Biochemist: A lone phenylalanine sits among leucines and charged residues at this site on our target, a bacterial manganese/iron transport system ATP-binding protein.

The target sequence is: MVGIIGPNGAGKTTLLTLVNGLGKLLQGRVEVLGYSLQKGCPAFLRRRIGYVPQIQNIDPRMPVSVREVVMMGRYGRLGLLRRPGPADRRVVDSMLQLVGMSHLASRPIGHLSGGEQQRVAIARALAQEPEILLLDEPTAALDRRARVEIMTLVSEIHRSRHLTTLMVTHELKTAAAVCDRLILMKEGRIWAQGTPAEVLREEVLDLLFGGENMMENAIALQ

The starting binder is a nanobody: QVQLVESGGGLVQSGDSLRLSCTASGRKVRYLDMGWYRQAPGKRRELVADINIFGSTYYADSVKGRFTISRDNTKDTVYLQMNSLKPEDTAVYYCNAEALPNLRDYWGKGTQVTVSS

The two are predicted to dock like this:
């Protein structure tokens, strides 16, 4: 699991969304699963990439059920004019179980806590059956307990489903606990990468904070 | 060995503003994830606002738009600007720091904020 960290405006979300083709590639190269994304991200590749956006405000009165939200993850595989079948319903029920939300499947999404809504968003992304999971600030709007619960869940899913997982976060303690590698970004550049212990050292962070000329010597990828 | 000293608490009236300060010693604030927590009598300590080493901020819903966290790395000080105070904001406010690389927690002794109606 890879964590992407750095100041606001560093290009973290931009880097994340280049992977699924939502972001615009201005220069350089991006390869995903062996495919170059310079011509955009084709539909067959996007189906293999799940995306959990930053938590959004949901109207508490929205009548859409938890099950219906998770089912939305199946529609990209079905095409526009097809209806879900028994296999799709089984996937949705399996993903609800995986995120611990089966008991609330009929409940309106707006009645859930922020942590519960985030579990549903993760289940929706997983219902797509991706090989790559992208998470954009998955705990940003959550209290401390819910942050821990969500990150434990993500770590368990990453391991058990053999995902390649990329996460943008400002939660350094969480990133250090669950990620195998960190990418430190500033001003659209990769400044350092490595294990959490390698990246979260004062001398590495001093390159980030120590002035403009130090930013020109960003640590290269290994 | 981080020591945190809060200041700026006091008694104010509803609608008033206060600015809390937390000065760190033992480590430079630039290497600390800093936050403000509060605890009202009979309630659990709750996160009010935090700011990480990159300047990214978080605010509890109950204080969004009214409170602002900021940091001055040259003074090793974190501030909580509290505007439009309400009686519900009455609590002991605690400064917290998580220090790299171990992200160990450090706490101040707290400063009382009391908002009368």
């Amino acid at each position: 699991m890879v964590g992407i960290i750095g100041p606001n405006g560093a290009g973290k979300t931009t880097l994340l969304t280049l992977v699924n083709g939502l972001g615009k590639l201005l220069q350089g190269r991006v390869e995903v699963l062996g495919y170059s994304l310079q011509k955009g991200c084709p539909a067959f590749l996007r189906r293999r990439i799940g995306y959990v956006p930053q938590i959004q405000n949901i109207d508490p009165r929205m009548p859409v059920s938890v099950r219906e939200v998770v089912m939305m993850g199946r529609y990209g595989r079905l095409g526009l004019l097809r209806r879900p079948g028994p296999a799709d319903r089984r996937v949705v029920d399996s993903m609800l179980q995986l995120v611990g939300m089966s008991h609330l499947a009929s409940r309106p999404i707006g009645h859930l806590s922020g942590g519960e809504q985030q579990r549903v968003a993760i289940a929706r992304a997983l219902a797509q059956e991706p090989e790559i999971l992208l998470l954009d600030e998955p705990t940003a709007a959550l209290d401390r307990r819910a942050r821990v619960e969500i990150m434990t869940l993500v770590s368990e899913i990453h391991r058990s489903r053999h995902l390649t997982t990329l996460m943008v976060t400002h939660e350094l303690k969480t990133a250090a606990a669950v990620c195998d590698r960190l990418i430190l970004m500033k001003e659209g550049r990769i400044w350092a990468q490595g294990t959490p212990a390698e990246v979260l050292r004062e001398e590495v962070l001093d390159l980030l904070f120590g002035g403009e000329n130090m930013m020109e010597n960003a640590i290269a990828l290994q | 060995q981080v020591q945190l000293v809060e200041s700026g608490g006091g008694l104010v009236q509803s609608g008033d503003s206060l600015r809390l300060s937390c000065t760190a010693s033992g480590r430079k604030v630039r290497y600390l994830d800093m936050g403000w927590y509060r605890q009202a009598p009979g309630k659990r300590r709750e996160l009010v606002a935090d700011i990480n080493i990159f300047g990214s901020t978080y605010y509890a819903d109950s204080v969004k738009g009214r409170f602002t966290i900021s940091r001055d790395n040259t003074k090793d000080t974190v501030y909580l600007q509290m505007n439009s105070l309400k009686p519900e904001d009455t609590a002991v406010y605690y400064c917290n720091a998580e220090a790299l690389p171990n992200l160990r927690d450090y706490w101040g002794k707290g400063t009382q904020v009391t908002v009368s109606s």

Structural biologist: Structures and binding effects alike are computed estimates, untested by experiment. Numbering runs sequentially along each chain, not by an antibody scheme.

Biochemist: Call the best design so far the parent. How does mutating its glycine 55 to glutamate alter recognition?

Structural biologist: Gly55, in CDR2, has no steady target contact, and predicted recognition is essentially unchanged. Glutamate finds no partner either, which probably explains it. The parent stays.

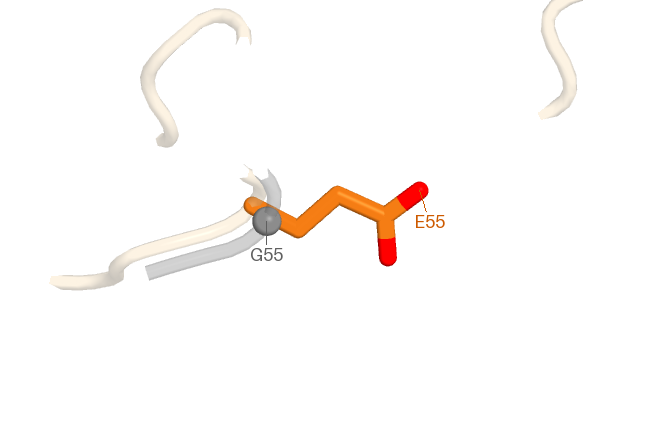
Glycine 55 to glutamate, with old in gray and new in orange; target residues, blue in close-ups, are too distant to appear. Throughout, dashed lines are the polar contacts of just the one model drawn; a bond that most other predictions lack is treated as absent in the text.

Biochemist: Help me understand the effect of leucine 100 to valine.

Structural biologist: Leu100, in CDR3, rests against target Leu200. Predicted recognition improves, so valine is carried forward. It touches target Leu200 and Leu205, while binder Asp33 and Leu103 gain contact with target Leu172. The shorter side chain may let the loop settle closer.

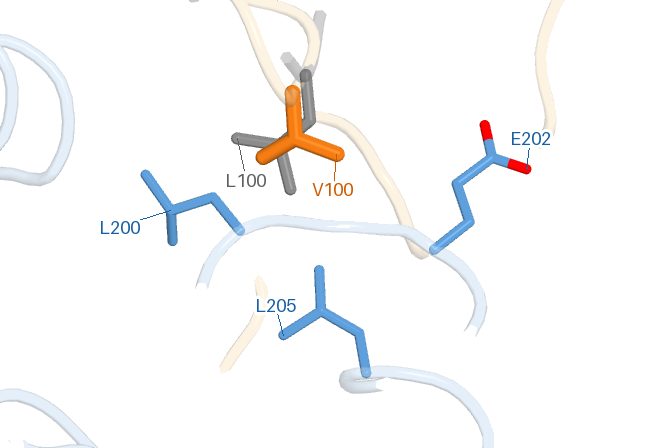
Leucine 100 to valine, with target Leu200, Glu202 and Leu205.

Biochemist: Should glutamate 98 to aspartate be avoided?

Structural biologist: Glu98, in CDR3, lies against target Lys173. The mutation is predicted to be neutral, so not necessarily, though it isn't adopted. Aspartate forms a salt bridge with that lysine, while binder Asp105 loses one with target Arg144, perhaps an even trade.

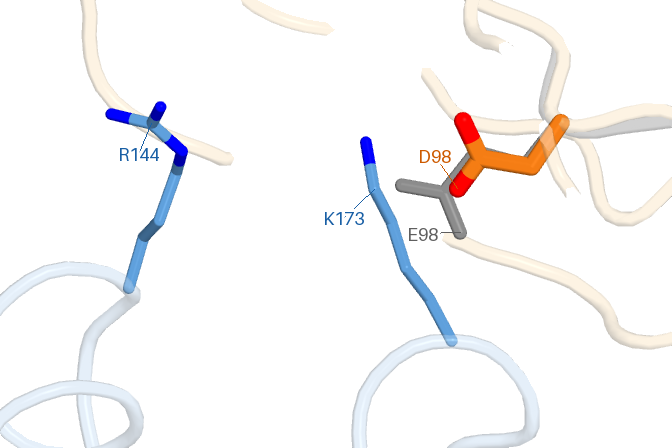
Glutamate 98 to aspartate, with target Arg144 and Lys173.

Biochemist: Is arginine 27 to histidine, together with isoleucine 53 to phenylalanine, likely to help or harm?

Structural biologist: Arg27, in CDR1, forms a salt bridge with target Glu202; Ile53, in CDR2, touches target Leu172, Leu205 and Phe209. The pair is predicted to be very harmful and is dropped. No reliable binding arrangement emerges, so the new contacts are unknown. Lost charge or added bulk could be responsible.

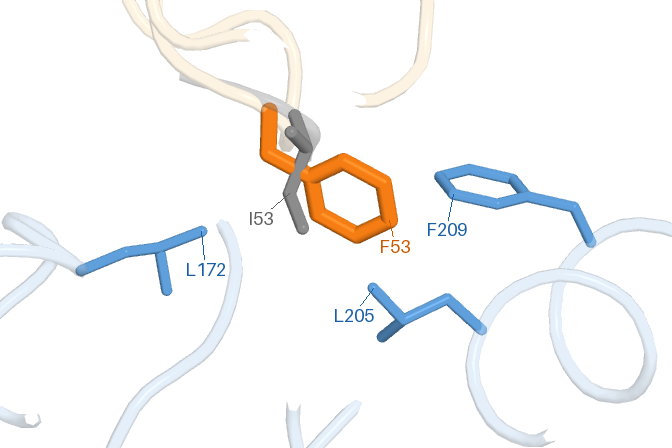
Isoleucine 53 to phenylalanine, with target Leu172, Leu205 and Phe209.

Biochemist: Does arginine 27 to lysine leave affinity intact?

Structural biologist: Again the parent's link to target Glu202 is at stake, and yes, predicted affinity holds. Lysine makes the same salt bridge, suggesting that either positive side chain serves. The parent keeps arginine.

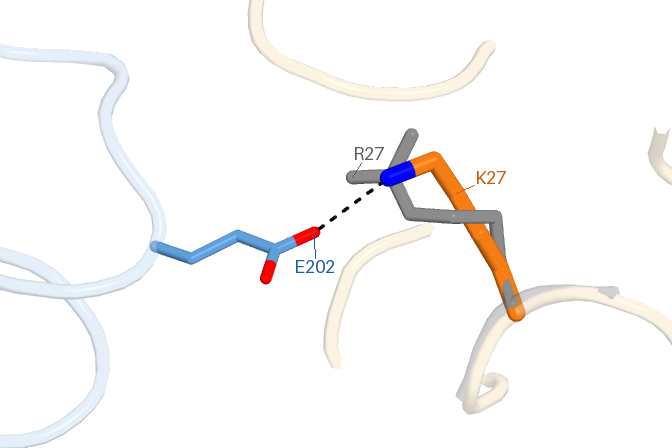
Arginine 27 to lysine, with target Glu202.

Biochemist: What is the net effect of leucine 103 to tryptophan?

Structural biologist: Leu103, in CDR3, contacts target Leu172 and Lys173. The prediction is a net gain, and this variant becomes the parent. Tryptophan keeps both contacts and reaches target Ala176, its broad ring plausibly covering more nonpolar surface. Elsewhere, binder Ser56 gains a hydrogen bond to target His170, although binder Asp33, Glu98 and Val100 lose some packing.

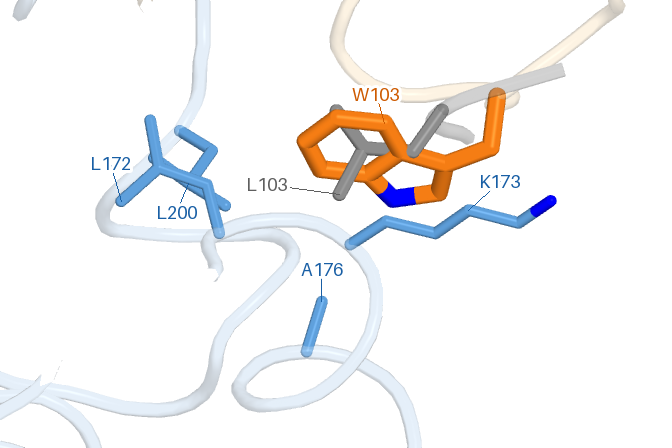
Leucine 103 to tryptophan, with target Leu172, Lys173, Ala176 and Leu200.

Biochemist: How does tryptophan 103 to alanine change recognition?

Structural biologist: The ring spans target Leu172, Lys173 and Ala176. Without it, modelled recognition worsens sharply, so tryptophan stays. Alanine touches only Lys173, and binder Ser56 loses its hydrogen bond. Other CDR3 residues pick up contacts, including a salt bridge, but apparently cannot replace the surface a large side chain buries.

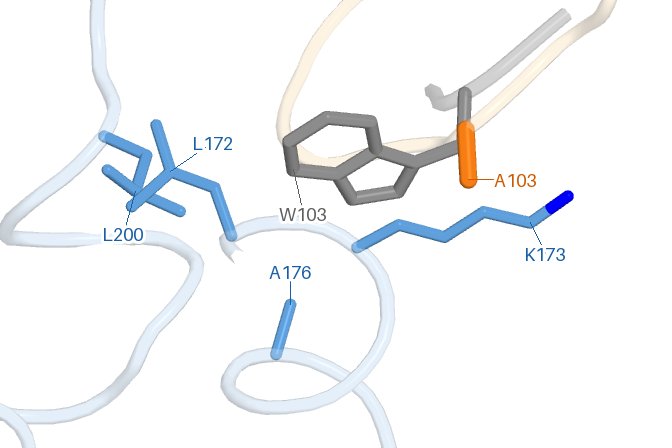
Tryptophan 103 to alanine, with target Leu172, Lys173, Ala176 and Leu200.

Biochemist: I wonder what isoleucine 53 to tyrosine does for recognition.

Structural biologist: In this parent, Ile53 nestles against target Leu172 and Leu205. Predicted recognition suffers badly, and isoleucine is retained. Tyrosine touches both leucines plus target Phe209, but neighbouring binder Phe54 loses target Leu205. An aromatic ring may crowd this spot, which would also fit the earlier variant with phenylalanine here.

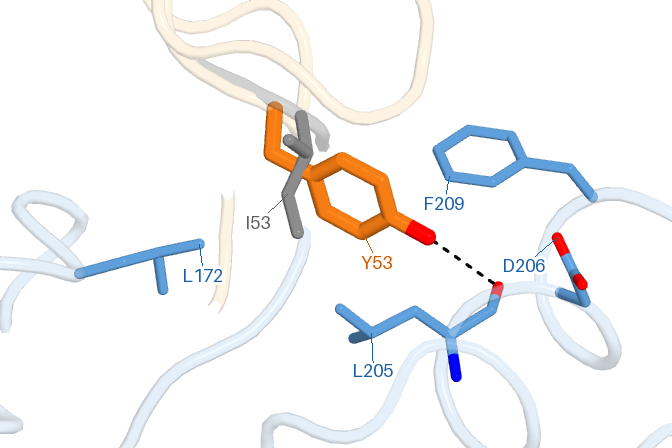
Isoleucine 53 to tyrosine, with target Leu172, Leu205, Asp206 and Phe209.

Biochemist: Should we avoid alanine 99 to serine combined with tryptophan 103 to phenylalanine?

Structural biologist: Ala99, in CDR3, makes no lasting contact, while Trp103 covers target Leu172, Lys173 and Ala176. Not necessarily: computed binding is about the same, and the parent stands. Serine also lacks a steady partner. Phenylalanine keeps tryptophan's contacts and adds target Leu200, though binder Ser56 loses its hydrogen bond. Another aromatic ring seems acceptable, at least in this pairing.

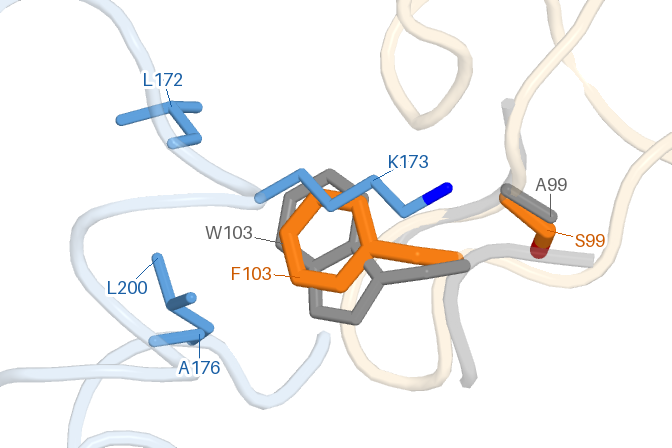
Tryptophan 103 to phenylalanine and alanine 99 to serine, with target Leu172, Lys173, Ala176 and Leu200.

Biochemist: Is asparagine 52 to serine likely to help or harm?

Structural biologist: Asn52, in CDR2, hydrogen-bonds to the backbone of target His170 and leans on target Leu172. The mutation is predicted to harm binding and is left out. Serine only grazes His170, probably being too short to keep the bond. A new contact between binder Tyr58 and target Asp143 doesn't appear to compensate.

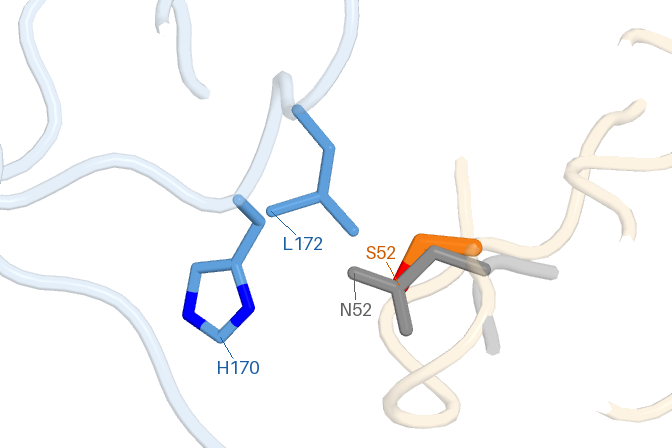
Asparagine 52 to serine, with target His170 and Leu172.

Biochemist: Does serine 56 to tyrosine, with proline 101 to valine, leave affinity where it is?

Structural biologist: Ser56, in CDR2, touches and hydrogen-bonds to target His170; Pro101, in CDR3, just brushes target Leu200. Predicted affinity actually increases, and both mutations join the parent. Tyrosine lies against target Pro7, Asn8 and His170, hydrogen-bonding to the Asn8 backbone and to target Lys12. Valine meets target Arg201. Contacts around target Arg144 and Arg147 also shift, gaining packing and losing polar links. Tyrosine's longer reach is a tempting explanation, but neither mutation is tested alone.

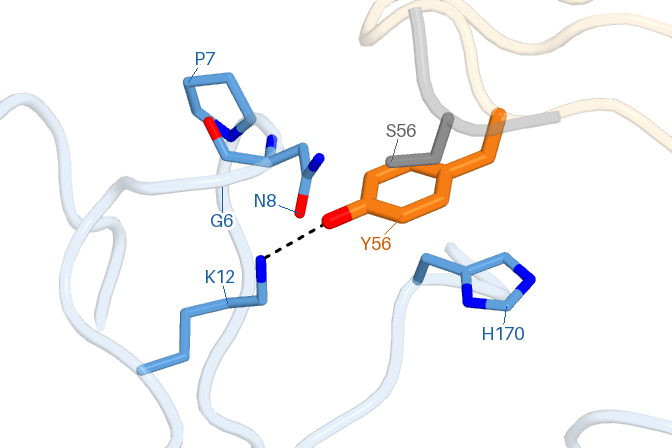
Serine 56 to tyrosine, with target Gly6, Pro7, Asn8, Lys12 and His170.

Biochemist: What is the net result of aspartate 33 to isoleucine?

Structural biologist: Asp33, in CDR1, scarcely reaches target Leu172. No net effect is predicted, so aspartate remains. Isoleucine has no stable contact, although binder Trp103 gains target Leu200. The position seems peripheral.

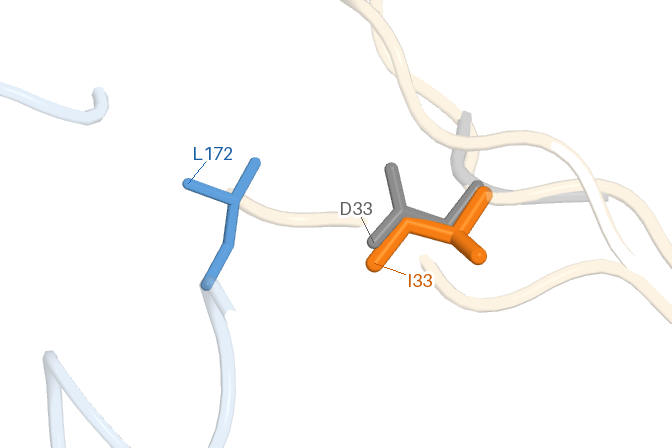
Aspartate 33 to isoleucine, with target Leu172.

Biochemist: How do tyrosine 31 to arginine and valine 100 to isoleucine together alter recognition?

Structural biologist: Tyr31, in CDR1, lies across target Glu202, Leu205 and Asp206, hydrogen-bonding to the last. Val100 now only skims target Leu172, Leu200 and Leu205. Predicted recognition worsens greatly, and neither mutation is kept. Arginine retains Glu202 and forms a salt bridge with Asp206 but loses Leu205; isoleucine contacts Leu200 and Leu205. Losing the ring may cost more than the charge repays, or position 100 may prefer less bulk. This variant can't separate the two.

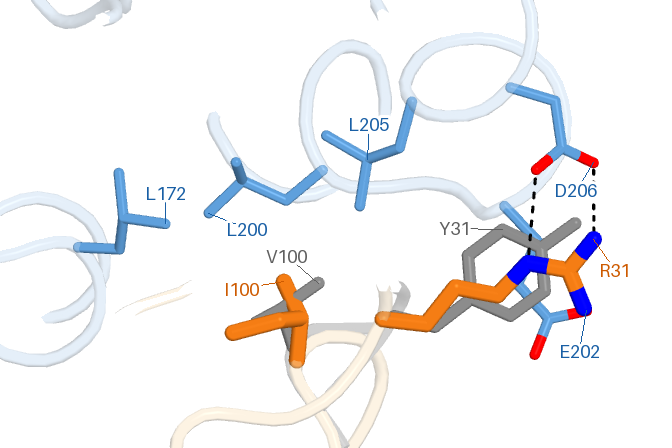
Tyrosine 31 to arginine and valine 100 to isoleucine, with target Leu172, Leu200, Glu202, Leu205 and Asp206.

Biochemist: Help me understand tyrosine 58 to serine alongside tryptophan 103 to phenylalanine.

Structural biologist: Tyr58, in CDR2, rests on target Asp143, Arg144 and Arg147; Trp103 still covers target Leu172, Lys173 and Ala176. Modelled recognition suffers, so the parent is unchanged. Serine barely reaches Arg147, and binder Leu47 and Asp50 lose their contacts with Arg144. Phenylalanine again keeps the ring's partners and adds target Leu200. Its earlier tolerance points toward the lost tyrosine as the cause, though that is an inference across different parents.

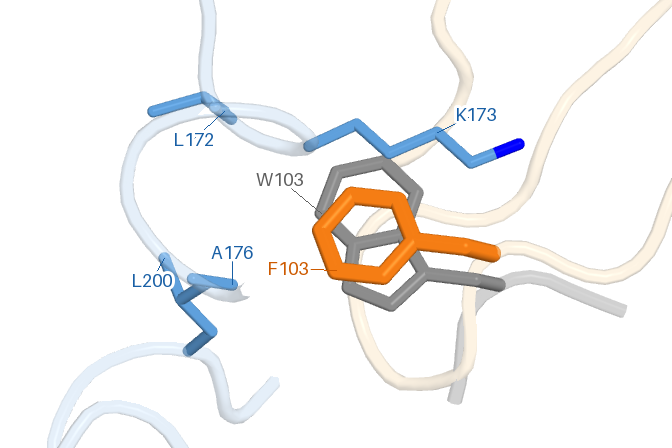
Tryptophan 103 to phenylalanine, with target Leu172, Lys173, Ala176 and Leu200.

Biochemist: Should phenylalanine 54 to tyrosine be avoided?

Structural biologist: Phe54, in CDR2, sits among target Gly6, Pro7, Leu172, Leu184, Leu208 and Phe209. Yes: predicted binding drops steeply, and phenylalanine stays. Tyrosine loses Leu184 and Leu208, and binder Tyr58 loses target Arg144. This largely nonpolar pocket probably accommodates a hydroxyl poorly, since burying one without a hydrogen-bond partner is costly.

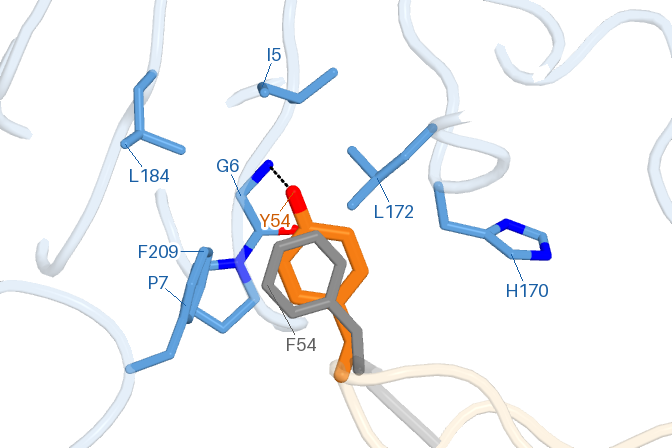
Phenylalanine 54 to tyrosine, with target Ile5, Gly6, Pro7, His170, Leu172, Leu184 and Phe209.

Biochemist: Which design comes out best overall?

Structural biologist: The one combining leucine 100 to valine, leucine 103 to tryptophan, serine 56 to tyrosine and proline 101 to valine. It is predicted to bind far better than the starting nanobody, with moderate confidence in the modelled interface.

Its sequence is: QVQLVESGGGLVQSGDSLRLSCTASGRKVRYLDMGWYRQAPGKRRELVADINIFGYTYYADSVKGRFTISRDNTKDTVYLQMNSLKPEDTAVYYCNAEAVVNWRDYWGKGTQVTVSS

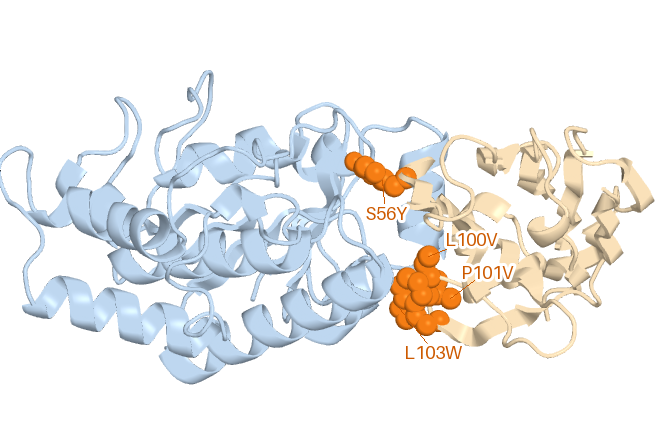
The final complex, with the target pale blue, the binder pale orange and side chains that differ from the start as orange spheres.

Biochemist: So what does this target want from a binder?

Structural biologist: The predictions favor a closely fitted nonpolar core around target Leu172: binder Ile53, Phe54 in its pocket, and a large aromatic at 103, with compact valine at 100 nearby. Around that core, they favor binder Asn52 for its bond to the target backbone, and designs with tyrosines at 31, 56 and 58 and valine at 101, although the evidence for those four comes from paired mutations. Charges are matched at the rim, with arginine or lysine at binder 27 facing target Glu202 and an acidic residue at 98 facing target Lys173. Binder positions 33 and 55 look tolerant.

The predictions argue against an aromatic ring at 53, a hydroxyl on the ring at 54, and small side chains at 52, 103 and probably 58.